The target was a PIN domain-containing protein from Candidatus Lokiarchaeota, possibly a single domain of the full protein. The site was a largely helical surface with an adjoining loop, mixing hydrophobic and charged side chains, and the binder was a nanobody.

Target sequence: MIKIDASSFIYSIKMDWIKVLKELYEDLIITSSVHQEVILNGKFKGKPDAFIGEKLIKKYDIKIHDVEKNSEVEMGLGEGETDTILNAIKLKCSCLIDDKKAIRIAESFDLQVFSVPISLLDAFKHQKINDGKFEKFFQKWIIAAHPSYEDIFLIKKSKELMSE

Starting nanobody: QVQLAESGGGLVQPGGSLRLSCSASGGLFNANFLGWYRQAPGKQRELVASISVSVDEVTNYADSVKGRFTISRDNVEKRVYLEMNNLKPEDTAVYYCNAIRPFSEYWGQGTQVTVSS

Backbone model:
Amino acid sequence: MIKIDASSFIYSIKMDWIKVLKELYEDLIITSSVHQEVILNGKFKGKPDAFIGEKLIKKYDIKIHDVEKNSEVEMGLGEGETDTILNAIKLKCSCLIDDKKAIRIAESFDLQVFSVPISLLDAFKHQKINDGKFEKFFQKWIIAAHPSYEDIFLIKKSKELMSE
Amino acid sequence: QVQLAESGGGLVQPGGSLRLSCSASGGLFNANFLGWYRQAPGKQRELVASISVSVDEVTNYADSVKGRFTISRDNVEKRVYLEMNNLKPEDTAVYYCNAIRPFSEYWGQGTQVTVSS
């Protein structure tokens, strides 16, 4: 079971990564705030990702959870990120988050946190993708997320250290 | 403070055993990947053993240590262990604990293992 925040969901849609996430983590969940931001607002703005994402929610049975806000907790994050973290705390489940500030906050609550590039490494380690597929999806992630060179280097180095 | 600290290194005879321990502070025990690497003099650092912390905990071992070494975790003590059995002179190296988080990597300072008759 994994809770996916808005940016990670958008990147995963752009990368065609949802299928592998489903195979790796099985139960994929977004909050109603993430659904509103990525799908409903995205469709209103004519974003292709929103139309694709809506189809993927149905195809892979991605659950949409409402979070009852005990919302005196201010995290300095967007509503979607805050709701993802609060829902994960309640359910004691993992998060897929790519925002570095949100990652630090989620980790302070002792949550298991993945990012999209970490899920690539995890999929490779669990033999869900081979070496060639890893490189293909890694390039798609770079295009979708525009990561820093430092982040790119960490993932490349980590993958090389996992291979013998 | 976010730190990895290794212990348990030392001098041992061929065929002997050692248990390395790595304490993981500052939430590093919940890192996505935890592992042991080693570096012999004049050689590159190489993977010895790793644990992937996902839905299914998956361990991986270098071929040179498979069947002799075991990686494990203690969730109570927040420690990662490397049980090393049937040690050979070729296992002589500095052993490093490693942790990988979503956008960061951490290394311990290393512990020396020397296998010598």
């Amino acid at each position: 079971m994994i809770k996916i925040d808005a940016s990670s969901f958008i990147y995963s849609i752009k990368m065609d990564w949802i299928k592998v996430l489903k195979e790796l983590y099985e139960d994929l969940i977004i909050t109603s705030s993430v659904h509103q931001e990525v799908i409903l607002n995205g469709k209103f703005k004519g974003k292709p990702d929103a139309f694709i994402g809506e189809k993927l929610i149905k195809k892979y049975d991605i659950k949409i959870h409402d979070v009852e806000k005990n919302s005196e907790v201010e995290m300095g994050l967007g509503e979607g990120e805050t709701d993802t973290i609060l829902n994960a705390i309640k359910l004691k489940c993992s998060c897929l988050i790519d925002d570095k500030k949100a990652i630090r906050i989620a980790e302070s609550f002792d949550l298991q946190v993945f990012s999209v590039p970490i899920s690539l490494l995890d999929a490779f380690k669990h033999q869900k993708i081979n070496d060639g597929k890893f490189e293909k999806f890694f390039q798609k992630w770079i295009i979708a997320a525009h990561p820093s060179y430092e982040d790119i280097f960490l993932i490349k180095k980590s993958k090389e250290l996992m291979s013998e | 403070q976010v730190q990895l600290a290794e212990s348990g290194g030392g001098l041992v005879q061929p065929g002997g055993s050692l248990r390395l321990s790595c304490s993981a502070s500052g939430g590093l025990f919940n890192a996505n990947f935890l592992g042991w690497y080693r570096q012999a003099p004049g050689k590159q650092r190489e993977l010895v053993a790793s644990i992937s912390v996902s839905v299914d905990e998956v361990t991986n071992y270098a071929d040179s240590v498979k069947g002799r070494f075991t990686i494990s975790r203690d969730n109570v003590e927040k420690r990662v262990y490397l049980e090393m059995n049937n040690l050979k002179p070729e296992d002589t190296a500095v052993y490093y604990c490693n942790a990988i988080r979503p956008f960061s990597e951490y290394w311990g300072q290393g512990t020396q293992v020397t296998v010598s008759s």

Every structure and every effect on binding described here came from computation, not from experiment. Residues are numbered sequentially along each chain, not by an antibody convention. All substitutions were in the binder, and each variant was built on and compared with the baseline, the best design up to that point.

## Variant 1: S104R

There was reason to expect that S104R, in CDR3, would strengthen binding, and it became the baseline. The serine had only grazed target L154. The arginine formed a salt bridge with target E107 and packed against the target's own R104, gains that apparently outweighed the nearby like charge and a lost hydrogen bond between binder N30 and target D110.

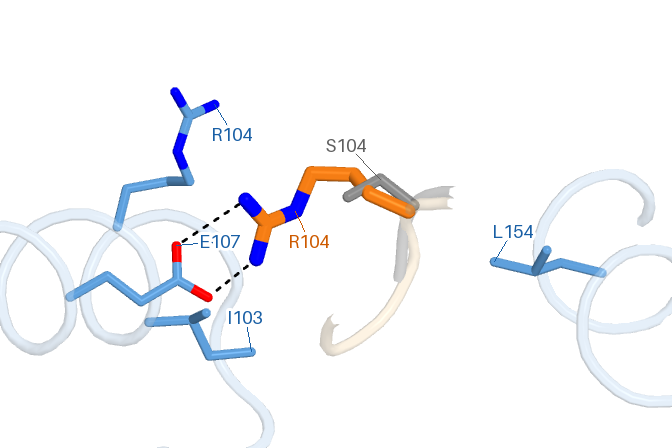
S104R near target I103, R104, E107 and L154, with the old side chain in gray, the new one in orange and target residues in blue. In every panel, a dashed line is a polar contact in that particular model; the discussion ignores those that don't recur across predictions.

## Variant 2: V55A, V58I, R104N

The predicted change for V55A and V58I in CDR2, together with R104N, was a large decrease in binding. The baseline stood. Binder A55 remained marginal and I58 still packed on target H126, but the asparagine gave up the arginine's contacts with target E107 and R104. That loss plausibly contributed, though the three substitutions were not separated.

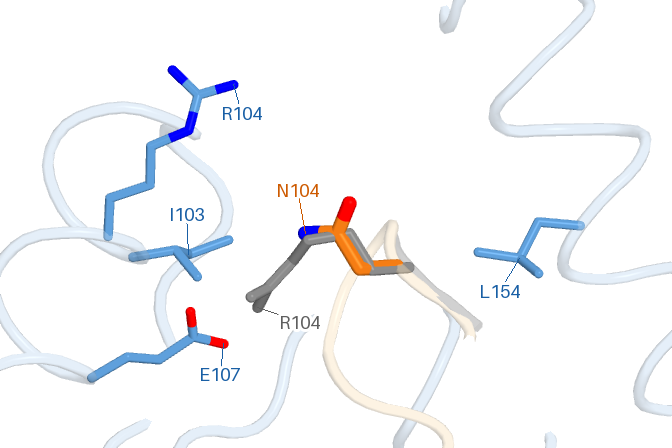
Binder R104N near target I103, R104, E107 and L154.

## Variant 3: S52R, S54I, I100D

With S52R and S54I in CDR2 and I100D in CDR3, modelled binding weakened sharply, and the set was dropped. No reliable bound arrangement emerged. The serines had met target K125 and H126, and the isoleucine had brushed target I118 and S158. Arginine beside a lysine, a lost hydroxyl and a charge near hydrophobic surface were all possible causes.

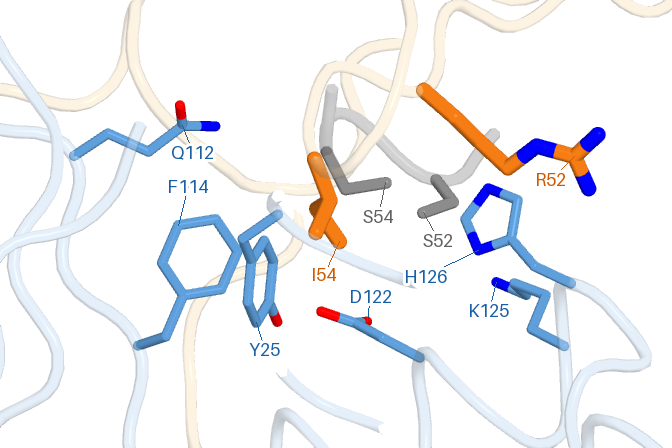
S54I and S52R near target D122, K125 and H126.

## Variant 4: S50N

What S50N did in CDR2 was raise predicted binding, and it was kept. Serine and asparagine both hydrogen-bonded to target K125, so the contacts did not explain the gain. The longer amide may have met the lysine at a better angle.

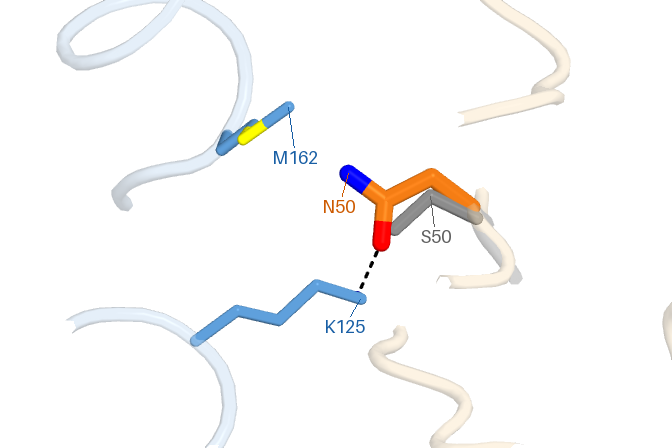
S50N beside target K125 and M162.

## Variant 5: P102G

P102G, in CDR3, was expected to make binding much weaker and was discarded. The proline had nestled against target I103, V113, F114, S115 and I118, whereas the glycine variant could not be placed with confidence. Glycine probably both emptied this mostly hydrophobic niche and loosened the loop.

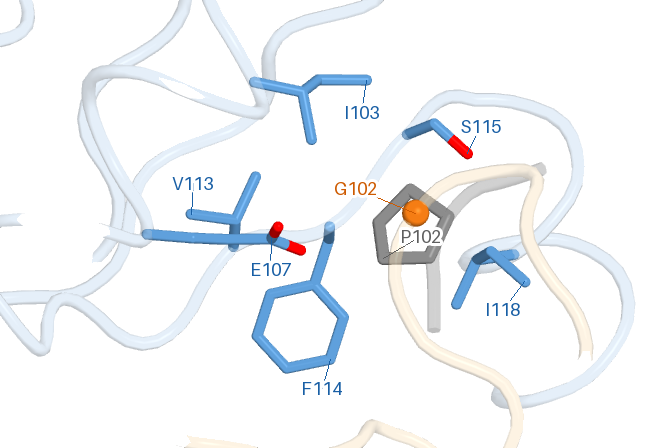
P102G among target I103, V113, F114, S115 and I118.

## Variant 6: E105I

For E105I, in CDR3, the computed change in binding was an increase, and it joined the baseline. The glutamate had packed on target L154 and formed a salt bridge with target K157. Isoleucine packed on both and also reached target L161, while binder Y37 gained a hydrogen bond to that leucine's backbone. Covering this helix face, including the lysine's hydrocarbon stem, seemed worth more than the charge pair.

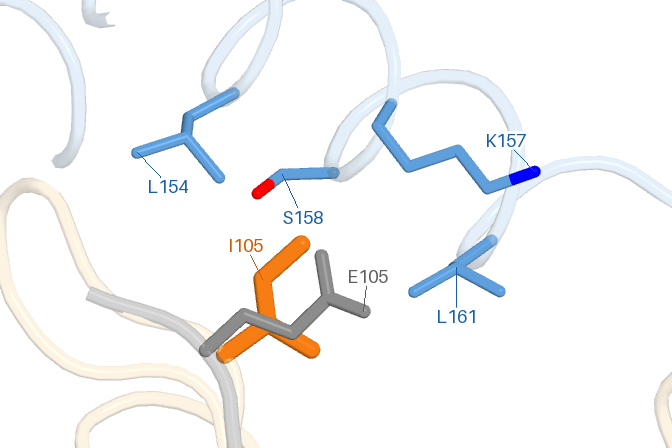
E105I against target L154, K157, S158 and L161.

## Variant 7: F33M, I51Q, S54Y

When F33M in CDR1 was combined with I51Q and S54Y in CDR2, predicted binding weakened, so none was kept. The phenylalanine had spanned target I118, L121, D122, K125 and M162, of which methionine retained only M162. Binder Q51 made no lasting contact, and Y54 traded a hydrogen bond to target H126 for packing on target Y25, F114 and H126. Losing the ring's coverage was a likely cause, but an unisolated one.

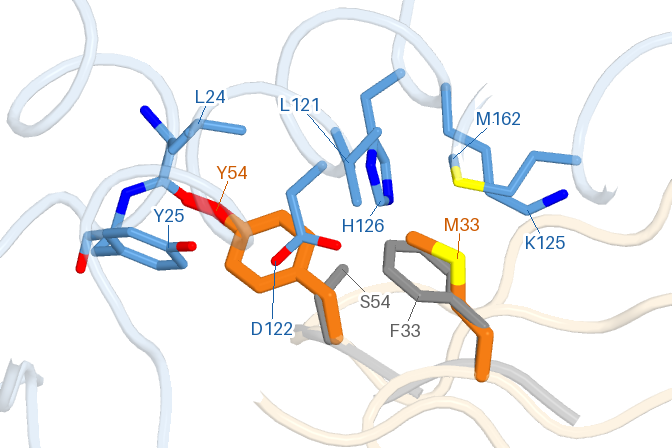
S54Y and F33M near target Y25, L121, D122, K125, H126 and M162.

## Variant 8: F103I

In essence, F103I in CDR3 left modelled binding as it was, and the baseline stood. Isoleucine still packed on target K100 and I103 and added target R104, but gave up target S115, P117, W141, D151 and I155. The salt bridge from binder R104 to target E107 also disappeared. The ring's wider reach thus looked dispensable.

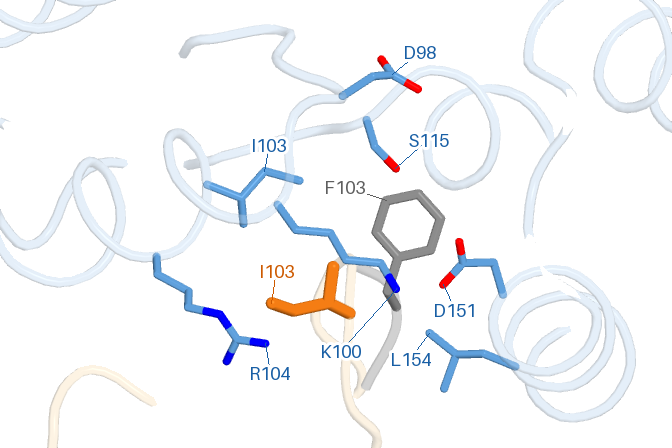
Binder F103I near target K100, I103, R104, S115 and D151.

## Variant 9: R101T

There was reason to expect weaker binding from R101T, in CDR3, and it was set aside. The arginine had packed on target E107 and formed a salt bridge with it. Threonine, short and uncharged, only skimmed that residue, and binder F33 lost its contact with target I118. The position appeared to need reach and positive charge.

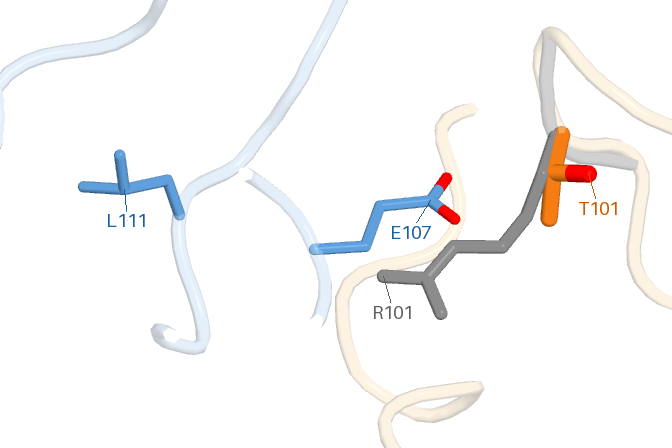
R101T beside target E107 and L111.

## Variant 10: S52A

The predicted change for S52A was negligible, and the baseline kept its serine. Alanine still packed on target K125 but could not hydrogen-bond to target D122, which suggested that this bond contributed little.

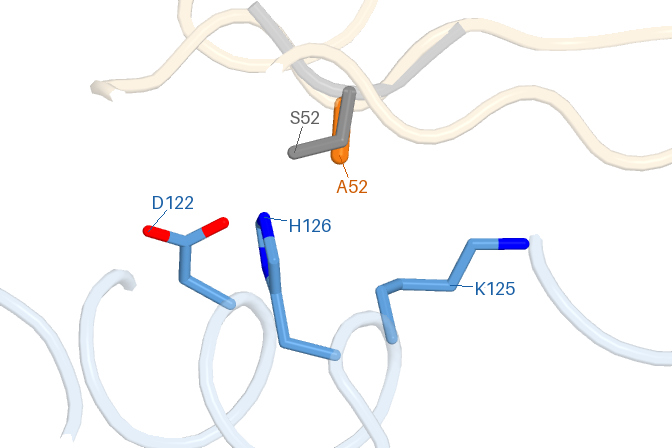
S52A near target D122, K125 and H126.

## Variant 11: N32W

With N32W in CDR1, computed binding stayed about the same, and it was not adopted. The asparagine had hydrogen-bonded to the backbone of target V113 and packed on target I118. Tryptophan covered target F114, I118, L121, D122 and M162 and hydrogen-bonded to D122, but binder F33 lost target I118, L121 and D122. One ring seemed merely to take over from the other.

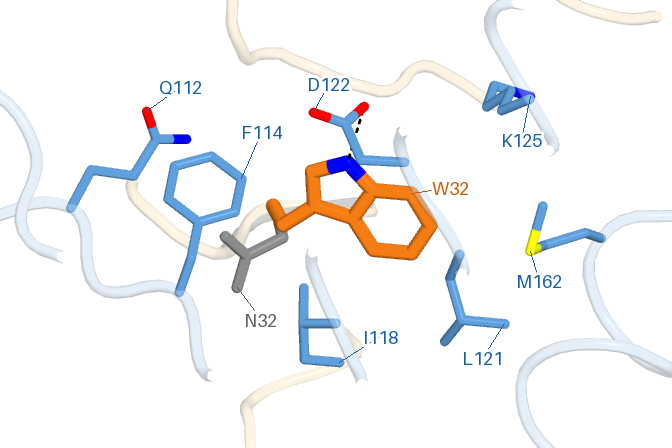
N32W against target F114, I118, L121, D122 and M162.

## Variant 12: N98L

N98L, at the base of CDR3, did little to predicted binding and was not carried forward. A glancing contact with target L161 became proper packing. Binder Y37 and I105 already engaged that leucine, perhaps leaving little to gain.

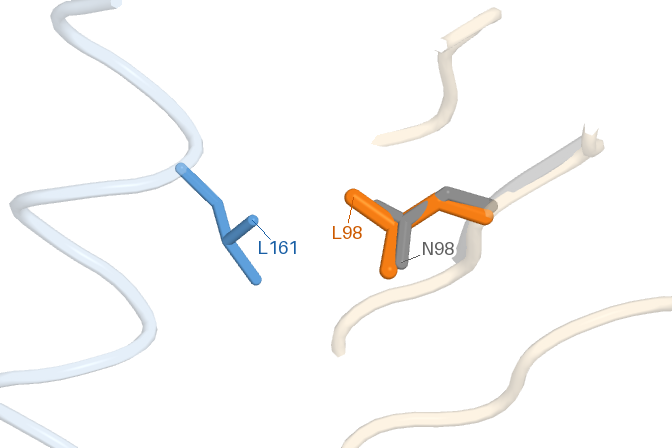
N98L beside target L161.

## Variant 13: P102K

P102K was expected to weaken binding greatly, and the proline stayed. As with glycine, no dependable complex was obtained. A long, charged side chain probably suited the niche around target I103, V113 and F114 poorly, and it could not restrain the backbone as proline did.

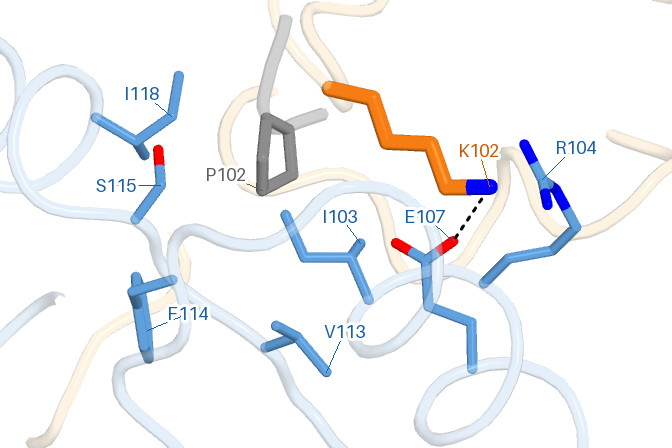
P102K among target I103, V113, F114, S115 and I118.

## Variant 14: V58T

For V58T, the modelled change in binding was essentially none, so the baseline stood. Valine had packed on target K125 and H126. Threonine hydrogen-bonded to the histidine instead, while binder S54 and D56 lost their bonds to it and S54 found target D122. Polar contacts were apparently reshuffled without net benefit.

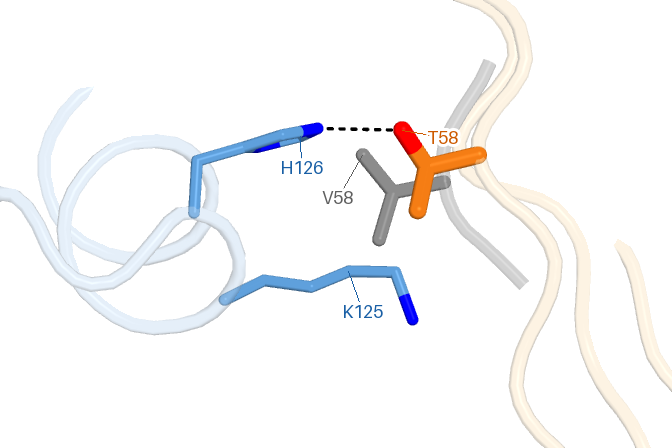
V58T beside target K125 and H126.

## Variant 15: N30L

When N30L was applied in CDR1, predicted binding held steady, and it was not retained. Leucine added packing on target D110, and the backbone hydrogen bond to target Q112 persisted, since it did not rely on the side chain.

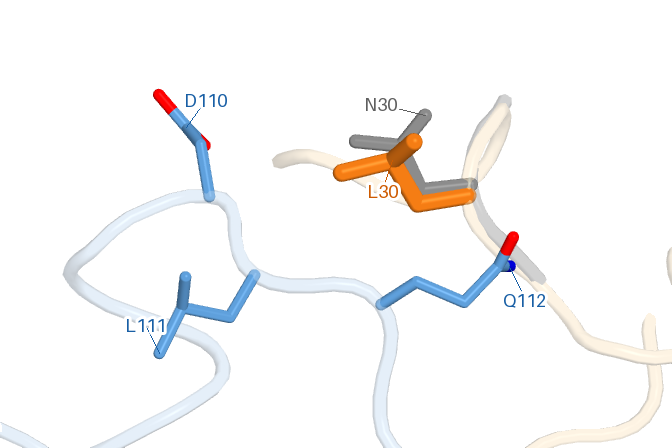
N30L along target D110, L111 and Q112.

## Variant 16: S54L, I100Q, P102L

Together, S54L, I100Q and P102L greatly reduced computed binding and were rejected. The binder could no longer be positioned reliably. The original residues had met target H126, target S158 and the hydrophobic niche, respectively. Proline loss was the leading suspect given its other replacements, although leucine was never tested there alone.

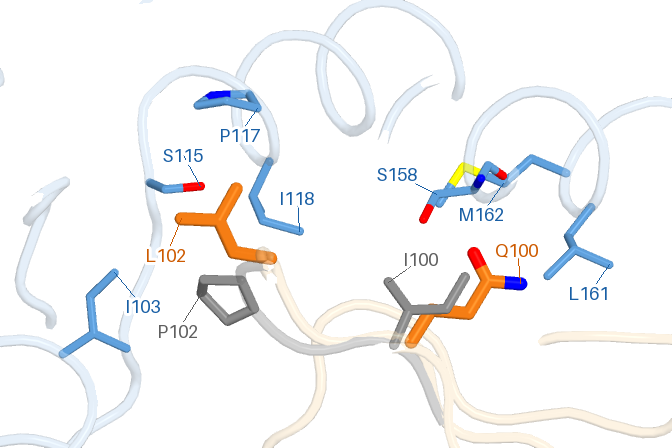
P102L and I100Q, with the variant laid onto the earlier design's pose, near target I103, S115, I118, S158 and L161.

## Variant 17: L34F, S52A, F103I

There was reason to expect stronger binding from L34F in CDR1 combined with S52A and F103I, and all three entered the baseline. The latter two changed contacts much as they had alone, when each was neutral. Binder position 34 made no sustained target contact before or after, yet binder N30 and A31 gained contacts with target Q112, and binder N32 with target F114. The phenylalanine may have reshaped CDR1 from within, but its effect could not be separated from that of the combination.

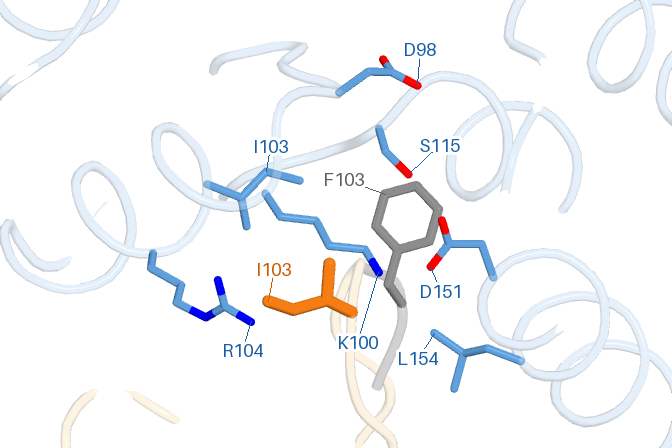
Binder F103I near target K100, I103, R104, S115 and D151.

## Variant 18: N30M

The predicted change for N30M was minimal, and the asparagine stayed. Hydrogen bonds to the side chain and backbone of target D110 gave way to packing along target D110, L111 and Q112. As with leucine, this loop appeared to tolerate a nonpolar neighbor without rewarding it.

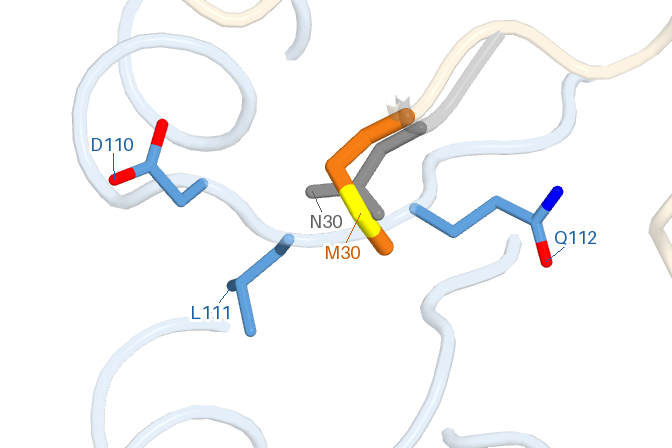
N30M along target D110, L111 and Q112.

## The resulting design

The best design was variant 17, carrying L34F, S50N, S52A, F103I, S104R and E105I. It was predicted to bind far better than the starting nanobody, with a confidently modelled interface.

Final nanobody: QVQLAESGGGLVQPGGSLRLSCSASGGLFNANFFGWYRQAPGKQRELVANIAVSVDEVTNYADSVKGRFTISRDNVEKRVYLEMNNLKPEDTAVYYCNAIRPIRIYWGQGTQVTVSS

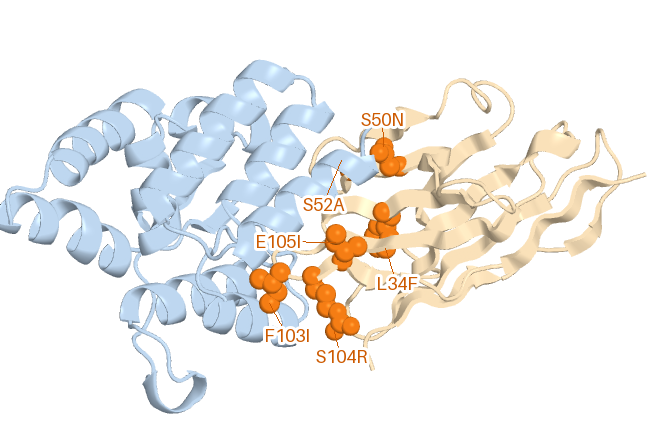
The whole final complex, with the target in pale blue, the binder in pale orange and side chains that differ from the start as orange spheres.

## What the target asked of a binder

The predictions favored a CDR3 with proline at binder position 102, seated against target I103, V113, F114 and I118. They also favored arginine at binder position 101 facing target E107, and a hydrophobic side chain at binder position 105 across target L154, K157 and L161. Arginine beat serine at binder position 104, although its salt bridge did not survive into the final design. Either phenylalanine or isoleucine served at binder position 103.

Outside CDR3, the models favored asparagine at binder position 50, bonding to target K125 and, in the final design, the backbone of target M162. Aromatic cover of target I118 and L121, supplied by binder F33, also looked worth preserving. Binder F34 was supported only in combination with A52 and I103.

The substitutions to avoid, on these predictions, were those that replaced binder P102 or stripped the long, charged side chain from binder R101. Bulky hydrophobic residues at binder position 54 appeared only in losing combinations, so they remained suspect but unproven. Extra packing from binder positions 30, 32 and 98 brought no predicted gain.